# What Superoxide Dismutase Asks of a Small Binder

The target is Superoxide dismutase [Cu-Zn] from a Deltaproteobacteria bacterium.

Target sequence: MHRMIIIAMLALPIAACSRGNEVAVATLQPKSGAQVTGTVTFTQKGDRVEVVANVKNLTPGKHGIHVHEKGDCSASDASSAGGHFAPGGGQHAGPTDPKRHAGDLGNLEAGADGSATLTTTTDMLHVGSGDHDVIGRAIIIHGDPDDLATQPSGNSGGRIACGVIEKKVD

Starting binder sequence: QQEGETEEERRERRRRQAREFMEKMPEDFPKYPDYYMEMYLDFLNSPDLSEEDKKELKESYEARLALYLLSA

Modelled complex:
Amino acid sequence: MHRMIIIAMLALPIAACSRGNEVAVATLQPKSGAQVTGTVTFTQKGDRVEVVANVKNLTPGKHGIHVHEKGDCSASDASSAGGHFAPGGGQHAGPTDPKRHAGDLGNLEAGADGSATLTTTTDMLHVGSGDHDVIGRAIIIHGDPDDLATQPSGNSGGRIACGVIEKKVD
Amino acid sequence: QQEGETEEERRERRRRQAREFMEKMPEDFPKYPDYYMEMYLDFLNSPDLSEEDKKELKESYEARLALYLLSA
Repeated sequence: MHRMIIIAMLALPIAACSRGNEVAVATLQPKSGAQVTGTVTFTQKGDRVEVVANVKNLTPGKHGIHVHEKGDCSASDASSAGGHFAPGGGQHAGPTDPKRHAGDLGNLEAGADGSATLTTTTDMLHVGSGDHDVIGRAIIIHGDPDDLATQPSGNSGGRIACGVIEKKVD
Repeated sequence: QQEGETEEERRERRRRQAREFMEKMPEDFPKYPDYYMEMYLDFLNSPDLSEEDKKELKESYEARLALYLLSA
């Protein structure tokens, strides 16, 4: 009597679990003697990140805004945050230039009342995983405009606000 | 800070910022070498500093970098 052994192939379901939209928030601390405060929110939306900034007490005009590599805002001039976040390398450039640093977000525009809002998306950041993850990094607002060209930081001047980018907990 | 500022006022402010940067560098460079490298390069490449200012900045930075590398 020959009994064939039927090996049942258990197909484990490959759950392509895309996590829900990951959110991270930075609360801006004033730096370098400025009075700048606000929030910057990073929301994972598919393969892109939406960045929403709401900032107060800026001098009117343009102010560079960048992700920096170290989530450490402890120094009074935010020097503890290190340089621009550039996990894939690149060069300093505008926020739509494909050769830019991952952290290159261009400028805020402050009105006469010192308030600025920004809503933008980027394909070079991620929230929650990977080498481009913003969690544990810092967001920095600069005193001068980002000229979108000068290496390595756009001649943006001093650091006038810094916030550690932390995972938002529901 | 820059709105209403003349070009001469901006250059003087940026020169003052570069002097403050050089003054902090001896104490703080070992703590934040990436910051000092990034800021140095931005100043060096800035249209707001004269070539004389950039020469002084370069000499100051290179001296501190050399000491840092020897002590690391």

The structures and the changes in binding described here are all computed, none measured, so whether any of these designs really binds is unknown.

## Helix 2 and the N-terminal tail

Problem: Three binder residues in helix 2 face the target. Y35 packs on S79 and R159. E38 packs on G83, P152 and S153, hydrogen-bonds to S153 and to the backbone of H84, and forms a salt bridge with R159. D42 packs on P152 and S153 and hydrogen-bonds to the backbone of S153. What happens with Y to R at position 35, E to S at position 38 and D to R at position 42?

Solution: The predicted effect is strongly negative, and the working design stays as it was. The model finds no reliable way to dock this variant, so there are no new contacts to read. A likely reason is charge: the swaps remove the acid that pairs with the target's R159 and place a new arginine at position 35, where the old side chain touched R159.

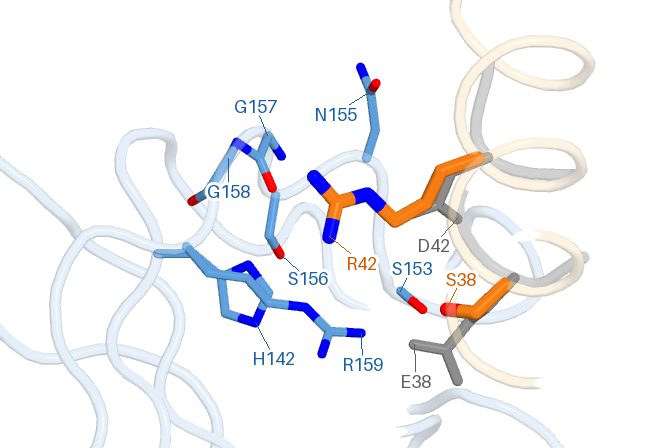
The variant with D to R at position 42 and E to S at position 38, laid onto the earlier design's pose, with old side chains gray, new ones orange and target residues including S153, N155 and R159 blue. These views use one predicted model apiece and draw its polar contacts as dashes; the text follows the consensus of the predictions, so the two can differ.

Problem: In the binder's N-terminal loop, Q2 packs on the target's P145. E12, in helix 1, has no lasting contact with the target. What do Q to E at position 2 and E to R at position 12 do together?

Solution: This time the predicted effect is positive, and both swaps are carried forward. Neither new side chain holds a steady contact. Instead, the neighboring Q1 now packs on the target's H63 and hydrogen-bonds to H63 and to the backbone of K62. Those contacts may help, but how the two swaps bring them about is unclear, and neither can be credited alone.

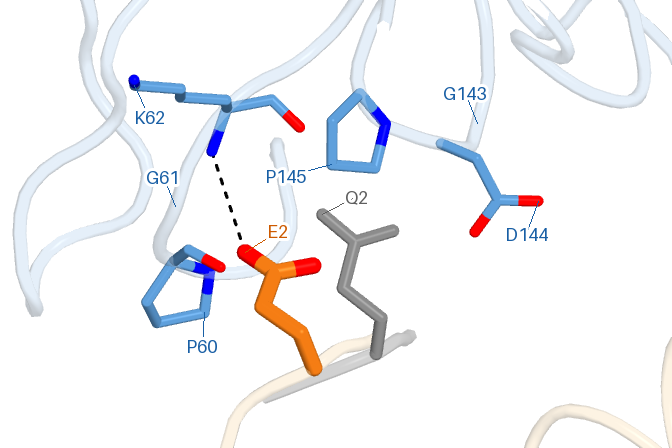
Q to E at position 2, near the target's P60, K62, D144 and P145.

Problem: L41 sits in helix 2 and packs on the target's P152. Can a charged side chain take its place, with L to E at position 41?

Solution: The predicted effect is negative, so L41 stays in the working design. E41 still packs on P152, which means the local contact does not explain the drop. The Q1 contacts with K62 and H63 disappear, which may be part of the cost.

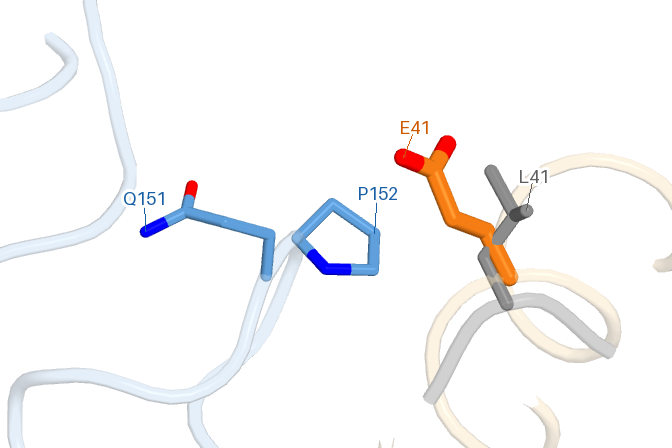
L to E at position 41, beside the target's Q151 and P152.

Problem: Q1 reaches the target from the very start of the chain. Its backbone hydrogen-bonds to T59, while its side chain hydrogen-bonds to H63 and to the backbone of K62; it also packs on H63 and D144. Y35 packs on S79 and R159. Would larger aromatics serve at both places, with Q to Y at position 1 and Y to W at position 35?

Solution: For this pair the predicted effect is negative, and by a wide margin. The working design is unchanged. No trustworthy docked arrangement emerges. The added bulk may be hard to fit, but the two swaps cannot be separated.

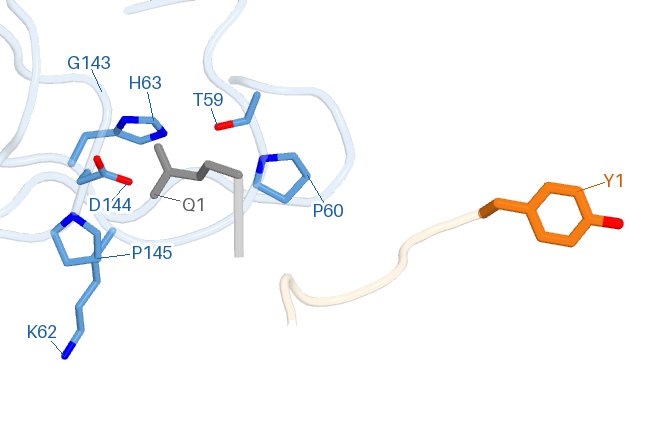
Q to Y at position 1, laid onto the earlier design's pose near the target's T59, K62, H63 and D144.

Problem: R10, in helix 1, makes no steady contact. Y35 and E38 keep their helix 2 roles, with E38 still paired with the target's R159. What follows from R to A at position 10, Y to I at position 35 and E to K at position 38?

Solution: A large negative effect is predicted, and none of the three swaps is kept. Once more the model cannot place the binder with confidence. K38 would set a positive charge against R159 where a negative one had been, a likely contributor among the three.

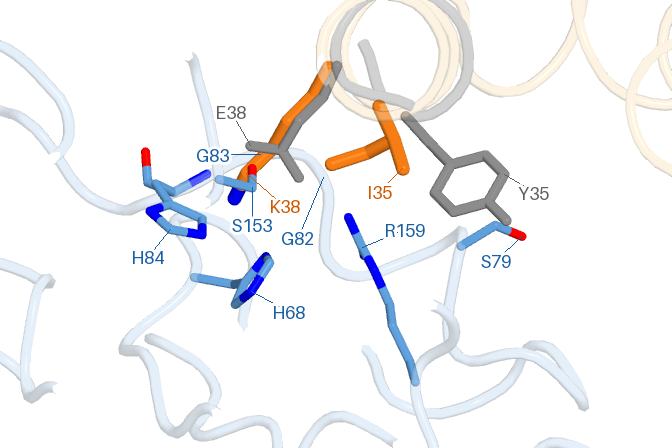
E to K at position 38 and Y to I at position 35, laid onto the earlier design's pose near the target's S79, G83, H84, S153 and R159.

## Helix 1 and the loop before helix 2

Problem: R13, in helix 1, forms a salt bridge with the target's D144. Can a polar but uncharged residue stand in, with R to Q at position 13?

Solution: The predicted effect is negative and large, and R13 remains. This single swap is enough to leave the model without a confident docked structure. Glutamine carries no charge, so it cannot form the salt bridge with D144, which is the likely reason.

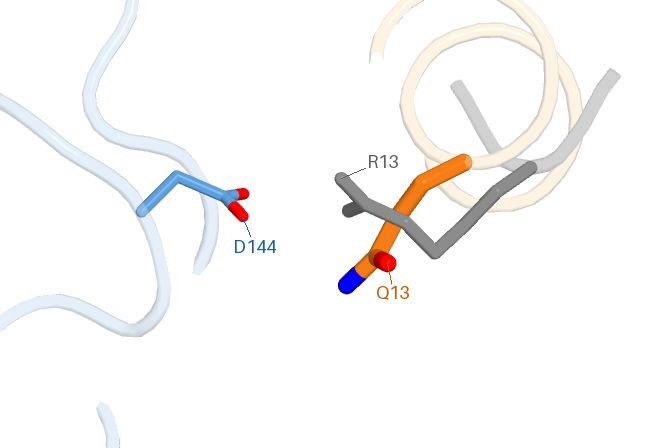
R to Q at position 13, facing the target's D144.

Problem: Two more helix 1 residues lie near that acid: R10, without a steady contact, and Q17, which only grazes D144. In helix 2, Y35 packs on the target's S79 and R159. What do R to F at position 10, Q to R at position 17 and Y to F at position 35 do as a set?

Solution: Again the predicted effect is strongly negative, and the working design carries on without them. R17 gains a salt bridge with D144, and F35 packs on S79 and R159 just as Y35 did. F10 makes only a light contact with D144, and Q1 loses its contacts with K62 and H63. A nonpolar ring suits an acidic neighbor poorly, which may count against F10, though the contacts do not settle which swap hurts.

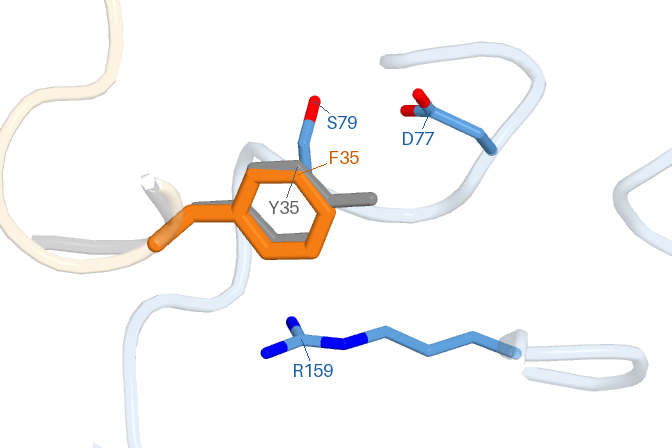
Y to F at position 35, against the target's S79 and R159, with D77 nearby.

Problem: E3, in the N-terminal loop, packs on the target's P60. Y32, in the loop before helix 2, packs on A75, S79 and S80. How does the binder fare with E to L at position 3 and Y to R at position 32?

Solution: The predicted effect is negative, again a large one, so E3 and Y32 are retained. L3 touches P60, G111 and A112 only lightly. R32 gains a salt bridge with D77 but packs on S79 alone, and the Q1 contacts with K62 and H63 are lost. The new charge pairing apparently does not repay the lost packing.

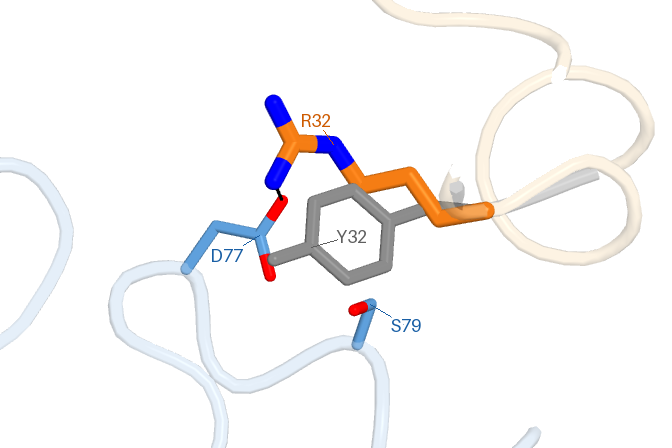
Y to R at position 32, with the old binder laid onto the new pose, near the target's D77 and S79.

Problem: R13 still pairs with the target's D144, and Y32 still packs on A75, S79 and S80. What if both change, with R to Q at position 13 and Y to D at position 32?

Solution: Here too the predicted effect is strongly negative, and both original residues stay. There is no dependable docked pose. R to Q at position 13 already had a large negative effect alone, so this variant says little about D32, although a small acid cannot replace the tyrosine's aromatic surface.

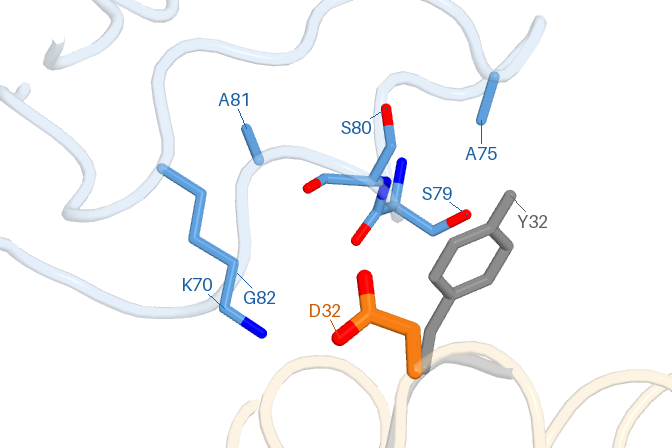
Y to D at position 32, laid onto the earlier design's pose near the target's A75, S79 and S80.

## The later turns of helix 2

Problem: N45, near the end of helix 2, hydrogen-bonds to the backbone of the target's Q151. Does a larger aromatic work there, with N to Y at position 45?

Solution: The predicted effect is negative, and N45 is kept. Y45 packs on the target's T150 but no longer bonds to Q151. Elsewhere, M39 begins to pack on G157 and G158, E5 comes close to the like-charged D144, and Q1 loses its contacts with K62 and H63. The missing hydrogen bond is a plausible cost.

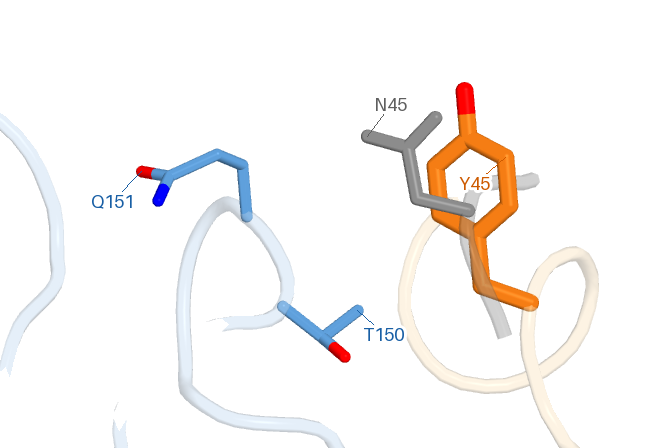
N to Y at position 45, beside the target's T150 and Q151.

Problem: L41 packs on the target's P152. D42 packs on P152 and S153 and hydrogen-bonds to the backbone of S153. F43 has no steady target contact. What happens when all three change, with L to E at position 41, D to E at position 42 and F to Y at position 43?

Solution: The predicted effect is positive, and the working design now carries E41, E42 and Y43. E41 packs on P152 as before, and Y43 stays out of contact. E42 packs on N155 as well as P152 and S153, and hydrogen-bonds to the backbones of S153, N155 and S156. R10 now packs on D144, and R14 hydrogen-bonds to the backbone of N155. The gain comes even though Q1 loses its contacts with K62 and H63. The longer acid at position 42 may help by reaching more of the target, but the three swaps are not separated.

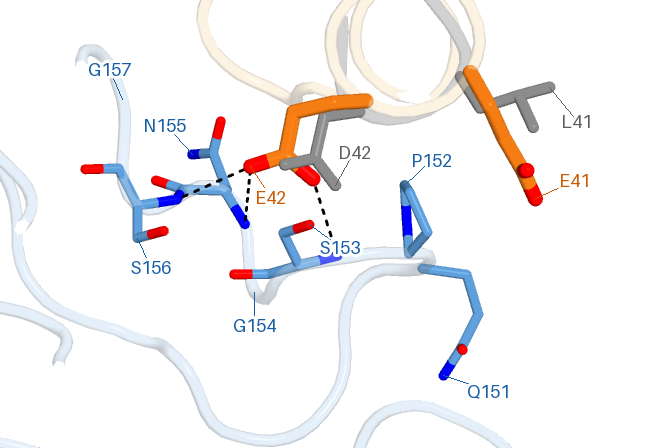
D to E at position 42 and L to E at position 41, along the target's P152, S153, N155 and S156.

Problem: N45 still hydrogen-bonds to the backbone of the target's Q151. What about a small nonpolar side chain, N to V at position 45?

Solution: A large negative effect is predicted, and N45 stays. V45 only lightly meets T150 and Q151, and the nearby S46 and D48 lose their hydrogen bonds to N155. Valine's side chain cannot hydrogen-bond, which probably matters here.

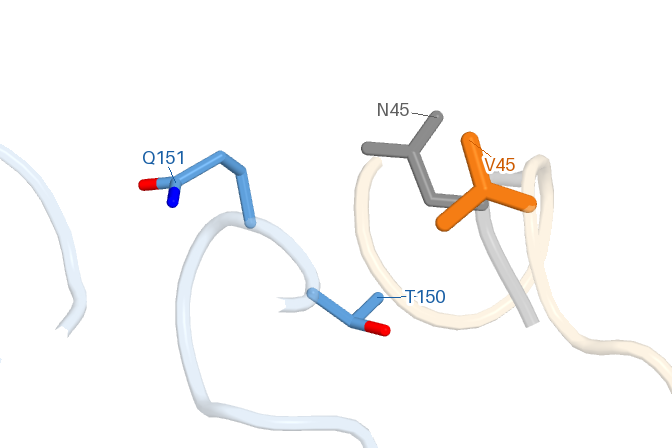
N to V at position 45, beside the target's T150 and Q151.

## Position 42 and its surroundings

Problem: In the working design, Q1's backbone hydrogen-bonds to the target's T59, G143 and D144, and the residue packs on D144 and P145. K24, in helix 1, comes only loosely near D77. E42 packs on P152, S153 and N155 and hydrogen-bonds to the backbones of S153, N155 and S156. What do Q to Y at position 1, K to R at position 24 and E to N at position 42 bring?

Solution: The predicted effect is strongly negative, and the working design does not change. Y1 packs on G143, D144 and I160 and hydrogen-bonds to the backbone of G158, while R24 forms a salt bridge with D77. N42 packs only on N155 and bonds to the backbones of S156 and G157. The shorter, uncharged asparagine loses contact with P152 and S153, a possible part of the cost.

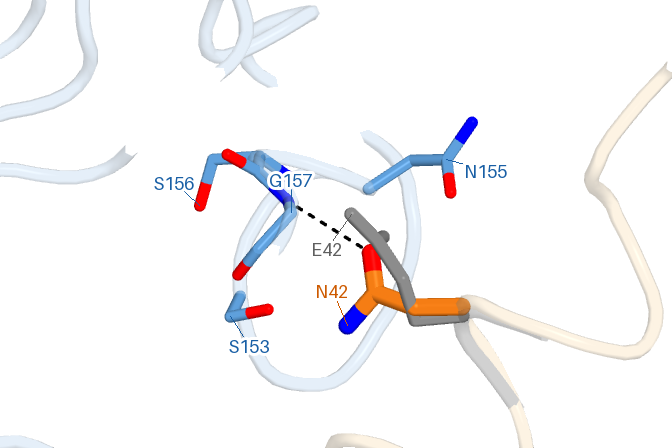
E to N at position 42, with the old binder laid onto the new pose, near the target's S153, N155, S156 and G157.

Problem: R10 now packs on the target's D144 and forms a salt bridge with it, while E42 spans P152 to S156. What is the effect of R to E at position 10 with E to N at position 42?

Solution: Once again the predicted effect is negative by a large margin, and R10 and E42 remain. E10 holds no steady contact, N42 again packs only on N155 and bonds to the backbones of S156 and G157, and S46 loses its hydrogen bond to N155. An acid at position 10 would be repelled by D144, a likely cost alongside whatever N42 contributes.

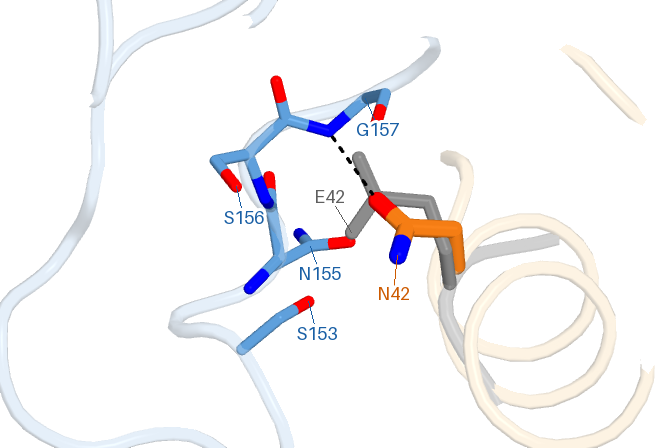
E to N at position 42 in the variant that also changes position 10, with the old binder laid onto the new pose near the target's S153, N155, S156 and G157.

Problem: E41 packs on the target's P152. Does its length matter, with E to D at position 41?

Solution: The predicted effect is neutral, and the working design keeps E41. D41 packs on P152 too. The charge is the same and the contact survives, which fits the lack of change.

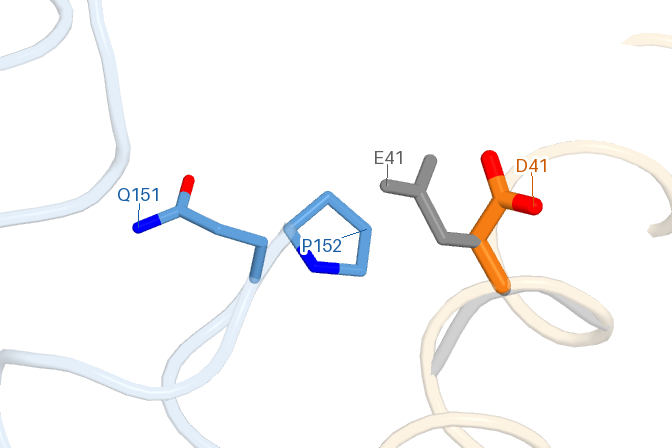
E to D at position 41, beside the target's Q151 and P152.

Problem: E38 packs on the target's G83 and P152, hydrogen-bonds to S153 and to the backbone of H84, and pairs with R159. E42 keeps its broad contacts from P152 to S156, and P47, in the loop after helix 2, brushes N155. What follows from E to D at position 38, E to W at position 42 and P to K at position 47?

Solution: The predicted effect is negative, and strongly so; all three swaps are dropped. D38 keeps its bond to S153 and its salt bridge with R159, but not the rest. W42 hydrogen-bonds to D144 and packs on N155 and G157, and K47 has no steady contact. The whole binder shifts: D34 moves onto G82 and G83, Y35 onto D77, and R10 and R13 lose D144. The bulky tryptophan may help force that shift.

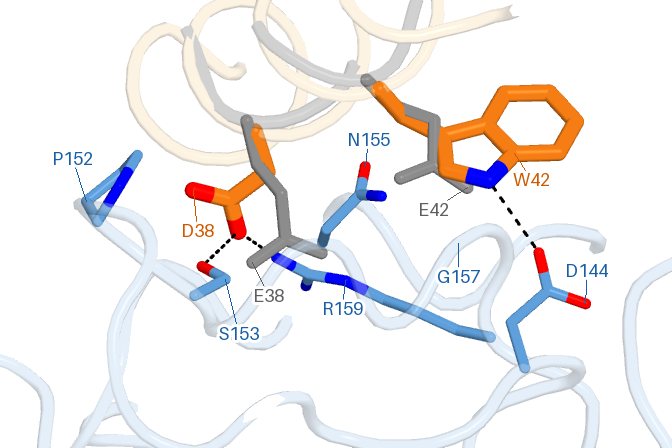
E to W at position 42 and E to D at position 38, with the old binder laid onto the new pose, near the target's D144, P152, S153, N155 and R159.

## Helix 3 and the charged face of helix 1

Problem: E62 lies in helix 3 and has no steady contact with the target. Can a residue out there matter, with E to L at position 62?

Solution: The predicted effect is positive, and L62 joins the working design. It does not touch the target either, so any benefit must be indirect. Q1 regains its packing on H63 and its hydrogen bonds to H63 and the backbone of K62, but the contacts do not show how position 62 leads to this.

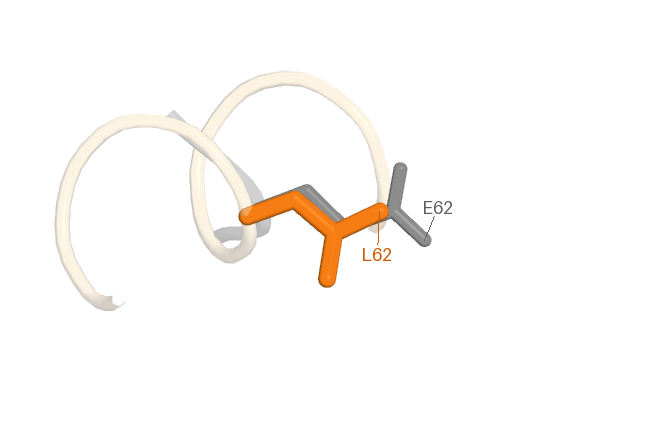
E to L at position 62, with no target residue close enough to be drawn.

Problem: Three basic residues line helix 1. R13 forms a salt bridge with the target's D144. R14 does the same and also hydrogen-bonds to N155, including its backbone. K24 forms a salt bridge with D77. What happens with R to L at position 13, R to N at position 14 and K to R at position 24?

Solution: The predicted effect is strongly negative, and the working design keeps all three original residues. No confident docked structure results. Two positive charges facing D144 are gone, the likeliest reason, since K to R at position 24 preserves its charge.

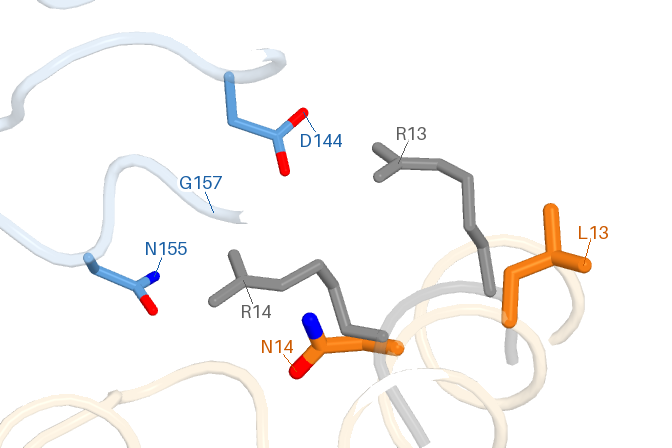
R to N at position 14 and R to L at position 13, laid onto the earlier design's pose near the target's D144, N155 and G157.

The best design overall is therefore the one that adds L62 to E2, R12, E41, E42 and Y43. Its predicted improvement over the start is large, and its modelled interface is confident.

Final binder sequence: QEEGETEEERRRRRRRQAREFMEKMPEDFPKYPDYYMEMYEEYLNSPDLSEEDKKELKESYLARLALYLLSA

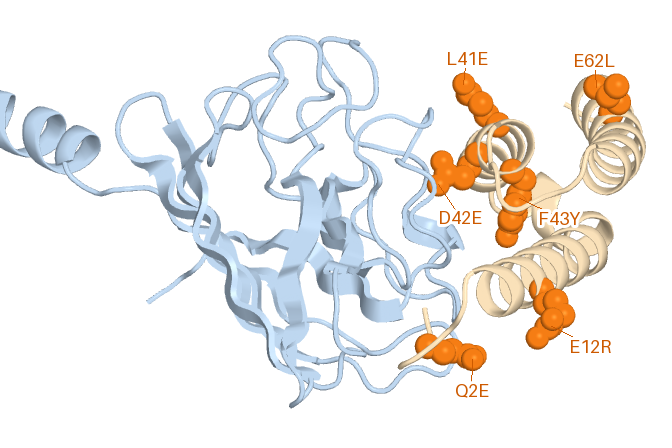
The whole final complex, with the target pale blue, the binder pale orange and the side chains that differ from the start shown as orange spheres.

## What this target wants from a binder

The predictions favor positive charge on helix 1 facing the target's D144. R13 is the clearest case, since losing its charge is costly even as a single swap. R14 probably shares the role, and R10 may support it; alanine, phenylalanine and glutamate at position 10 all appear in losing variants, though always with other swaps.

On helix 2, they favor an acid at position 38 to pair with R159. Serine, lysine and even the shorter aspartate all sit in strongly negative variants, again in company. Position 42 also seems to suit an acid, with glutamate reaching from P152 to S156, while arginine, asparagine and tryptophan fare badly in combination. At position 45, asparagine and its hydrogen bond to the backbone of Q151 look important: tyrosine and valine each lose that bond and each score as negative alone.

Tyrosines are favored at positions 32 and 35, where no replacement tried belongs to a winning variant. Q1 is best left alone on the same kind of evidence. Position 41 accepts either acid in the present design, yet glutamate was unfavorable there before its neighbors changed, so context matters.

What to avoid, on these predictions, is acid near D144, positive charge near R159, and bulk or greasy side chains where a polar group bonds to the target's backbone. Residues away from the interface deserve attention too, as position 62 shows. And no single set of contacts tells the whole story: Q1's bonds to K62 and H63 come with two of the gains but vanish in another.